Client: My target is a response regulatory domain-containing protein from Streptomyces: MATILAADDDADVRHVVAFRPAHAGHTAVEAEDGQRTWETARTRDDLALAVLDVRMPGLTGVEVRGRLRRDPATARLPVILLTAQGGEDDVEAGFGAGADDYVAKPFSPREVGSRMRAVLARTERHGV

The starting design is a 64-residue minibinder: SDFPDTPAGRQRRFRAFLKHHRLAREALARGGEDEVRALYRRVAERESPEVTAVARDAIREVVG

Backbone model:
């Protein structure tokens, strides 16, 4: 069982990202903008993964990840960035800043689900 | 084609998927798989085969 943060200002994208983990016995928490995402991530101690849209009102997903990496309490939280079509430059900058993975929009649920499973499996191995 | 292999076409397909995923979740909550089947029939009657295929994919994701 893992708790996953799904952050995107598009409610439909957010709900698709959250759906499969919630129905596979995980917990999904949602945030609709960058400030809420940051506040949620820094106040919870049970997050196993954050899936962040790059383009959110307020703080971008890249900015939120930057803050998470600077705080020792959240520095190891895995992050998947969701990028807009044609947003490769933003992804490359984020990759250099330590992104764990990224998924371009448009995406399929299988693609996002596969990336989330891979990240969670690595966390479980280290937790042994 | 409703969803040509261009950036705009791929975006339209994605939005159609998101819409039908939401509609399927709402139908499931409202009346279970019977309501989801009714949703699918309405889409098949009213929409193109390409939109119907997208809706089918979304429904399969929601109901398994």

Where do they meet?

Consultant: The target offers D12, V13, H15, V16, F19, R20, P109 and R110 in helices, and D10, Q85 and K105 through S108 in loops. The binder approaches with its first helix and the end of its third. All structures and outcomes here are computed predictions rather than experimental measurements.

Client: What does F14H do in the binder's first helix?

Consultant: It ranks far lower than the start. F14 rests against the target's V13, K105, P106 and F107, while the histidine mutant has no reliable placement. Histidine keeps a flat ring but is smaller and more polar, probably a poor match for this largely greasy patch.

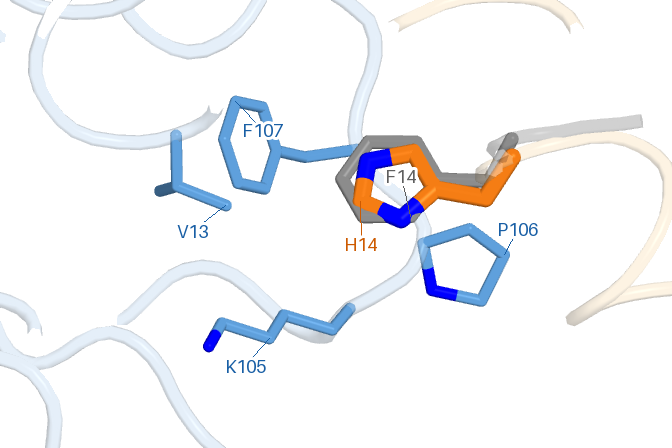
Binder mutation F14H beside target V13, K105, P106 and F107, with the old side chain gray, the new one orange and target residues blue. Only one of the repeated predictions is pictured each time, with dashes for its possible hydrogen bonds; the description keeps to bonds found in a majority of the models.

Client: And F14L together with E61S, in the third helix?

Consultant: The calculation strongly disfavors the pair, and the binding mode becomes uncertain. Leucine is hydrophobic but lacks the broad face of F14. Serine cannot replace the salt bridge from E61 to the target's R20, and offers less surface to target P109. Either loss could be responsible.

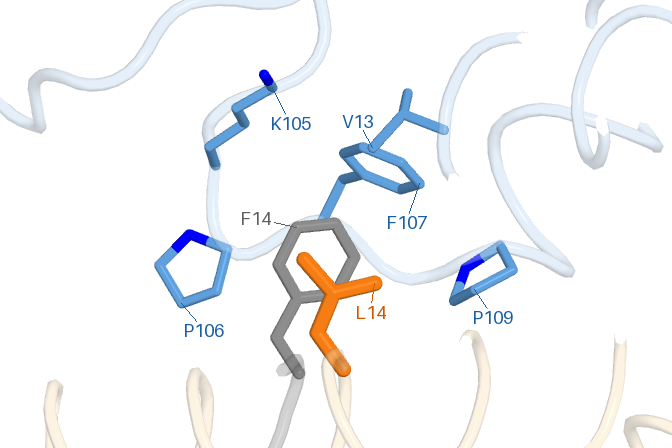
Binder mutation F14L with target V13, K105, P106, F107 and P109.

Client: How about R25M, farther along the first helix?

Consultant: That ranks lower. R25 lies against the target's H15 and F19, and with methionine the complex is no longer modelled dependably. A long, greasy chain seems insufficient here, perhaps because arginine's flat, charged tip suits those rings.

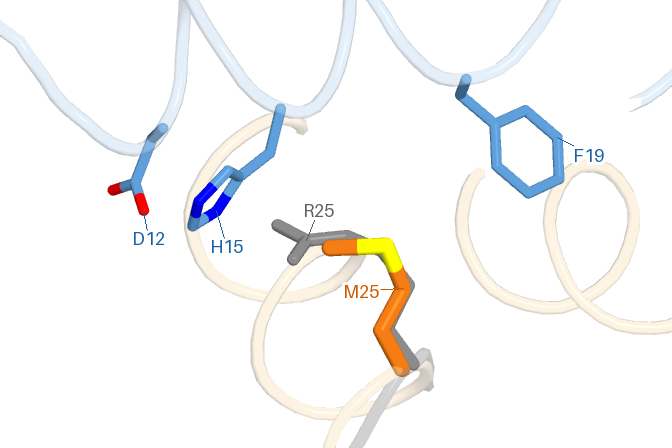
Binder mutation R25M with target D12, H15 and F19.

Client: What happens with Q11R in the same helix?

Consultant: It ranks about level with the start. Neither glutamine nor arginine holds a lasting contact with the target, so the added charge has no evident partner. The binder's F14 loses touch with target K105, at no apparent cost. The starting design stays.

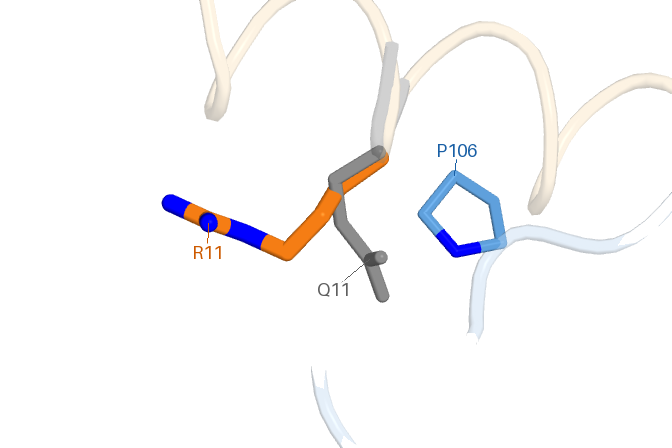
Binder mutation Q11R near target P106.

Client: What about L18H, midway along that helix?

Consultant: The mutant is far inferior by the score. L18 nestles against the target's D12, V13 and V16, whereas the histidine version finds no convincing position. The valines cannot hydrogen-bond through their side chains, so a rigid, polar ring probably fits them badly.

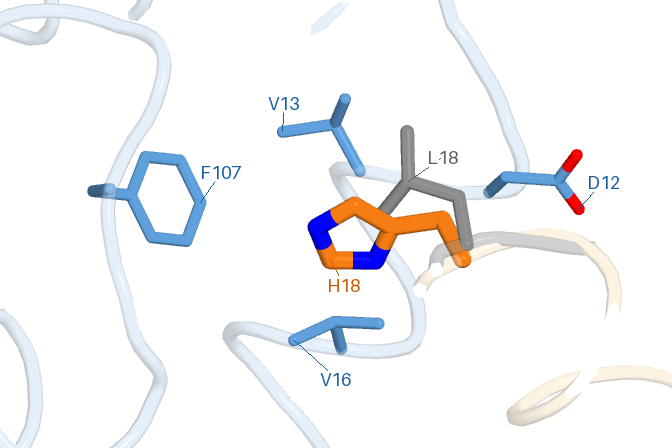
Binder mutation L18H, overlaid on the earlier design's pose, with target D12, V13, V16 and F107.

Client: Suppose we combine F14M and H21L.

Consultant: This ranks much lower, with no trustworthy arrangement of the complex. The mutations remove the ring beside target P106 and F107 and the ring against target V16 and F19. Both replacements are hydrophobic, so shape may matter as well as greasiness, though their effects cannot be separated.

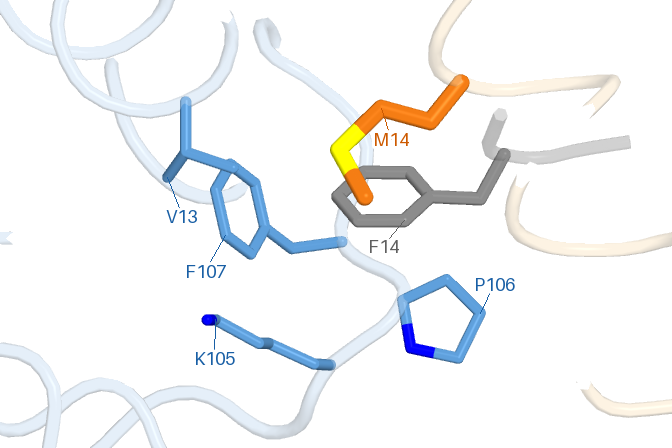
Binder mutation F14M with target V13, K105, P106 and F107.

Client: How does R22Q fare in the first helix?

Consultant: It is disfavored by the calculation. R22 forms a salt bridge with the target's D12, which the shorter, neutral glutamine only grazes. The binder's F14 also slips from target K105, but that happens without penalty in Q11R, so the lost charge pair is the likelier cause.

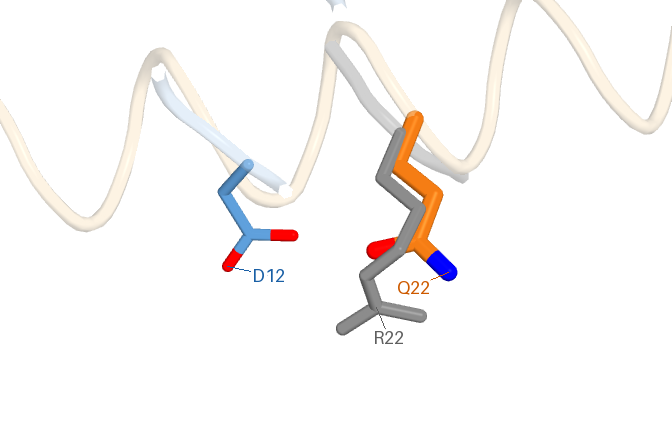
Binder mutation R22Q with target D12.

Client: What comes of F14G with L18Y?

Consultant: Together they rank far lower, and the binder's position is unresolved. Glycine removes the side chain meeting target V13, K105, P106 and F107, and tends to loosen a helix. Tyrosine puts a bulky ring where leucine meets target D12, V13 and V16. Extra bulk at one position evidently does not make up for its removal at the other.

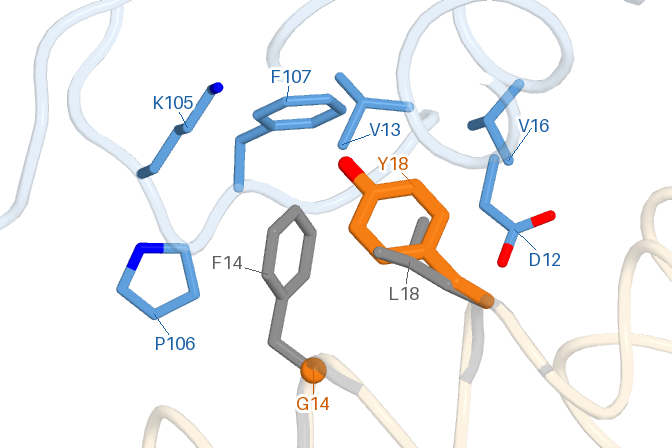
Binder mutations L18Y and F14G, overlaid on the earlier design's pose, with target D12, V13, V16, K105, P106 and F107.

Client: And F17Y plus L18F?

Consultant: By the score, they are much inferior to the start. No dependable complex emerges. F17 leans on the target's P109, where tyrosine adds a hydroxyl that may lack a partner, and phenylalanine may crowd the target valines beside L18. Every ring tried at 18 accompanies a large drop, although only histidine is tested alone.

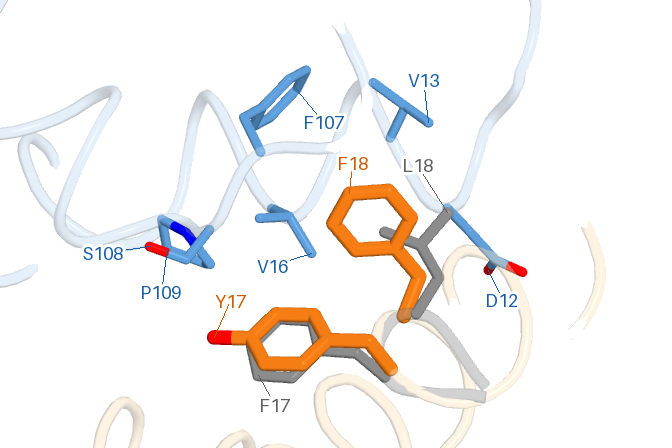
Binder mutations L18F and F17Y with target D12, V13, V16, F107, S108 and P109.

Client: What does H21F do in the first helix?

Consultant: It ranks higher and becomes the best design so far. Histidine touches the target's V16 and F19, and phenylalanine keeps both while also reaching P109. A larger, nonpolar ring probably covers this hydrophobic surface more fully. The binder's L18 gives up its contact with target V16, but the balance is favorable.

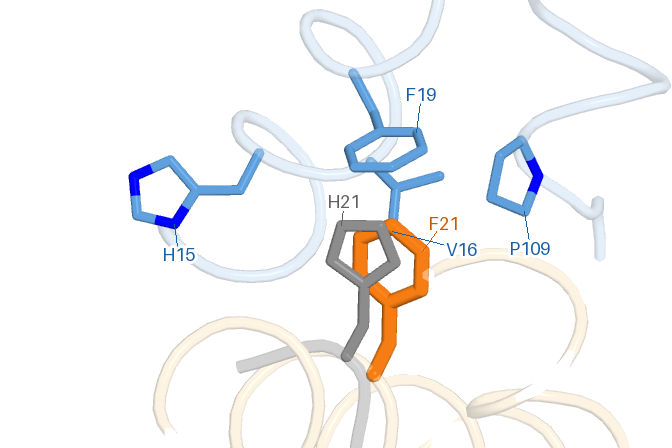
Binder mutation H21F with target H15, V16, F19 and P109.

Client: With F21 in place, what about R10K and E61K?

Consultant: The pair is heavily disfavored, and its placement is unreliable. Lysine at 10 keeps the charge of the arginine that touches target Q85. At 61 it reverses the charge, turning a salt bridge with target R20 into probable repulsion. That makes E61K the stronger suspect, though it is not isolated.

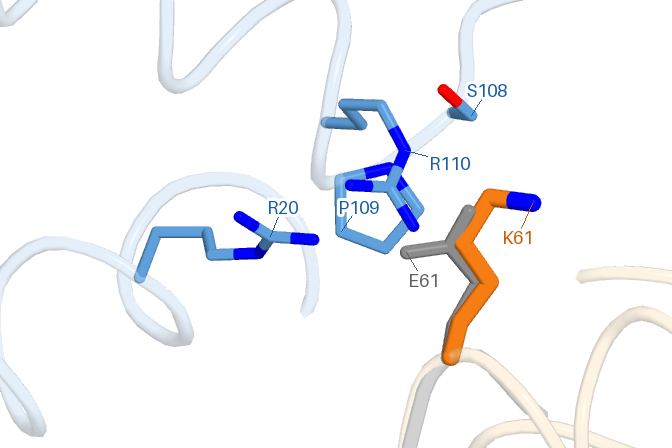
Binder mutation E61K, overlaid on the earlier design's pose, with target R20, S108, P109 and R110.

Client: How does F14Q compare?

Consultant: It ranks far below the best design so far. In that design F14 sits against the target's K105, P106 and F107, and with glutamine the model cannot settle on a binding mode. As with histidine, a more polar side chain seems a poor substitute for phenylalanine against this loop.

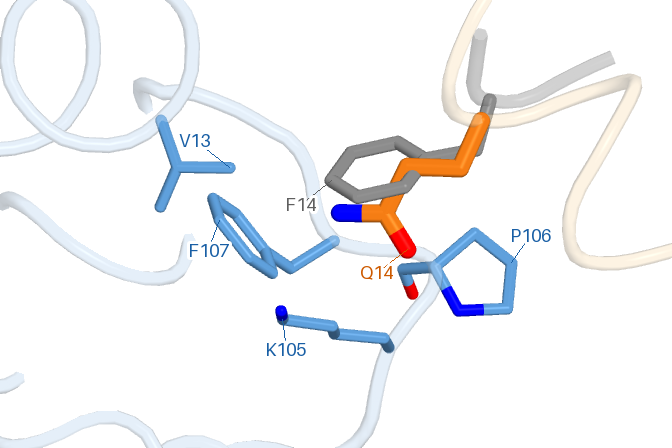
Binder mutation F14Q with target V13, K105, P106 and F107.

Client: What if F17L, R22L and R25E come together?

Consultant: The mutant is far inferior by the score. L17 still meets target P109. L22 touches target D12, H15 and V16 but cannot form the salt bridge to D12, and E25 keeps target F19 while losing arginine's hydrogen bond and contact with H15.

Elsewhere, binder L18 regains target V16, and hydrogen bonds appear from binder R60's backbone to target R110 and from binder E61 to that residue's backbone. However, E61 loses its salt bridge with target R20. The new contacts apparently cannot offset the lost ones, though no single mutation can be blamed.

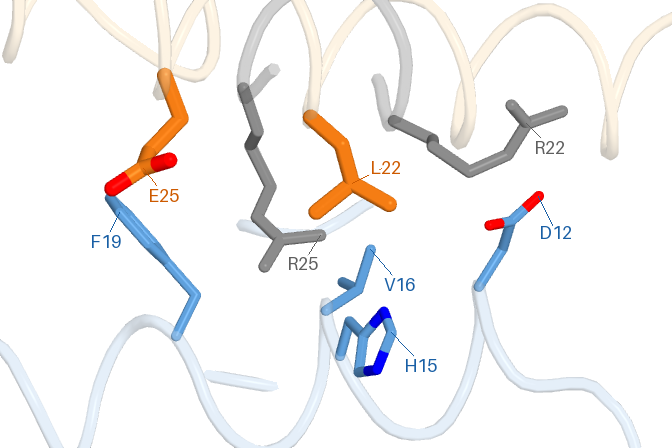
Binder mutations R22L and R25E with target D12, H15, V16 and F19.

Client: What about A24T, R46N and V62I, one in each helix?

Consultant: The calculation favors this mutant, which is now the best design so far. Positions 24 and 46 have no persistent target contact before or after. V62 only brushes the target's F19, while isoleucine, one carbon larger, settles against it. That is a plausible source of the gain, but the other mutations could contribute through the binder's fold.

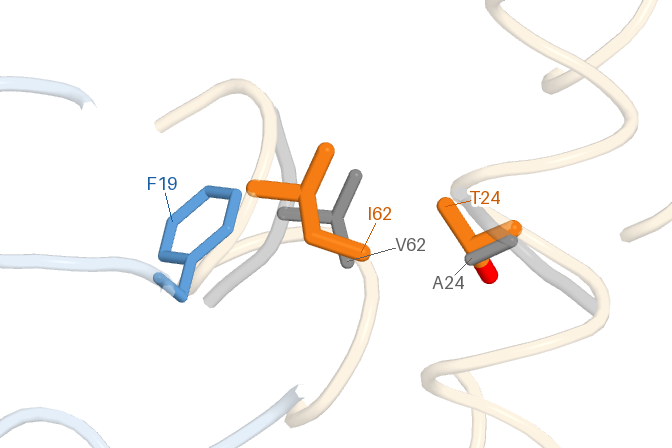
Binder mutations V62I and A24T with target F19.

Client: On that background, what does A53S do in the third helix?

Consultant: The ranking is essentially unchanged. Neither alanine nor serine engages the target steadily, so the added hydroxyl has little to offer the interface. A53 stays.

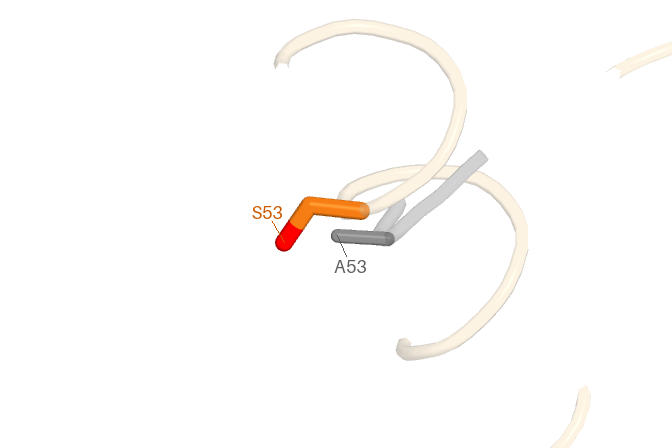
Binder mutation A53S, with no target residue close enough to be drawn.

Client: And F21V?

Consultant: It ranks much lower, and the binder has no well-defined seat. Valine is hydrophobic but probably too short to span the target's V16, F19 and P109 as phenylalanine does. It is also less comfortable in a helix.

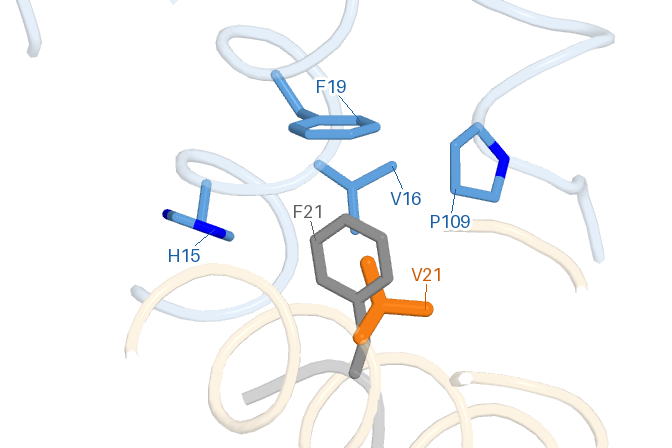
Binder mutation F21V with target H15, V16, F19 and P109.

Client: How do R10H and R15K fare, early in the binder's first helix?

Consultant: They are superior by the score, and both are carried forward. Histidine at 10 hydrogen-bonds to the target's Q85, as arginine does in the preceding design. Binder position 15 has no stable target contact with either residue. The contacts therefore do not explain the gain or say which mutation supplies it.

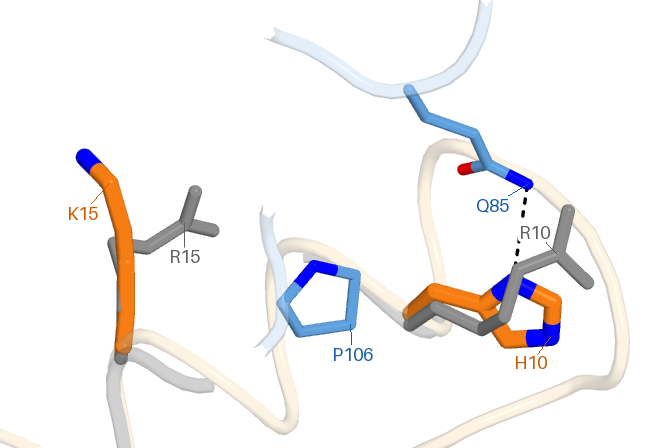
Binder mutations R10H and R15K with target Q85 and P106.

Client: What happens with H10R and F21H, which restore the original residues there?

Consultant: That mutant ranks lower than the best design so far. R10 loses the hydrogen bond to target Q85 and only skims P106. H21 keeps target V16 and F19 but lets go of P109, while binder L18 recovers target V16. This mirrors the earlier H21F result, although position 10 may share the cost.

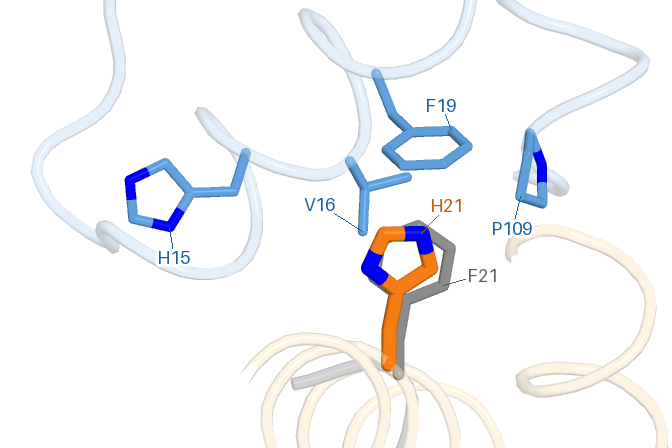
Binder mutation F21H with target H15, V16, F19 and P109.

Client: Which design comes out best overall?

Consultant: The one carrying R10H, R15K, H21F, A24T, R46N and V62I. It ranks far higher than the start and has a confidently predicted interface, though whether it really binds is unknown.

Its sequence is: SDFPDTPAGHQRRFKAFLKHFRLTREALARGGEDEVRALYRRVAENESPEVTAVARDAIREIVG

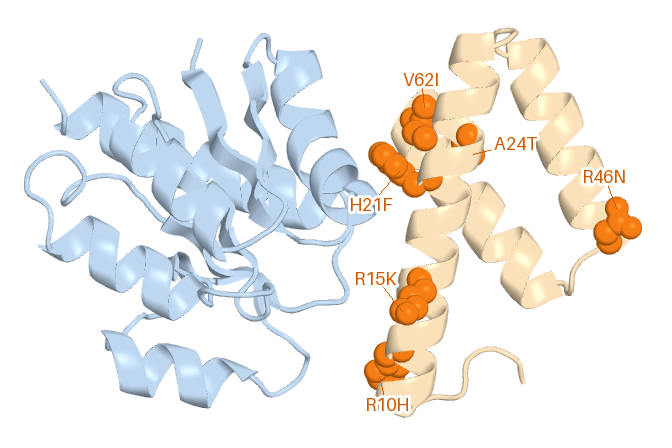
The whole final complex, with the target pale blue, the binder pale orange and side chains that differ from the start as orange spheres.

Client: So what does this target want from a binder?

Consultant: The predictions favor a well-fitted hydrophobic face on the first helix. That means phenylalanine at 14 against the target's K105, P106 and F107, leucine at 18 against its D12 and V13, and phenylalanine at 21 across its V16, F19 and P109. Binder F17 also covers target P109, and I62 meets target F19, although neither preference is tested alone.

Around that face, they favor polar partners: binder R22 for target D12, R25 for target H15, E61 for target R20, and a hydrogen-bonding residue such as histidine at 10 for target Q85. The mutations tried at binder positions 11 and 53 make little difference.

The predictions argue against polar replacements at 14, histidine at 18 and a small side chain at 21, and against giving up the arginine at 22 or 25. On the weaker evidence of combined mutations, they also discourage nonaromatic residues at 14, larger rings at 18, and removing or reversing the negative charge at 61.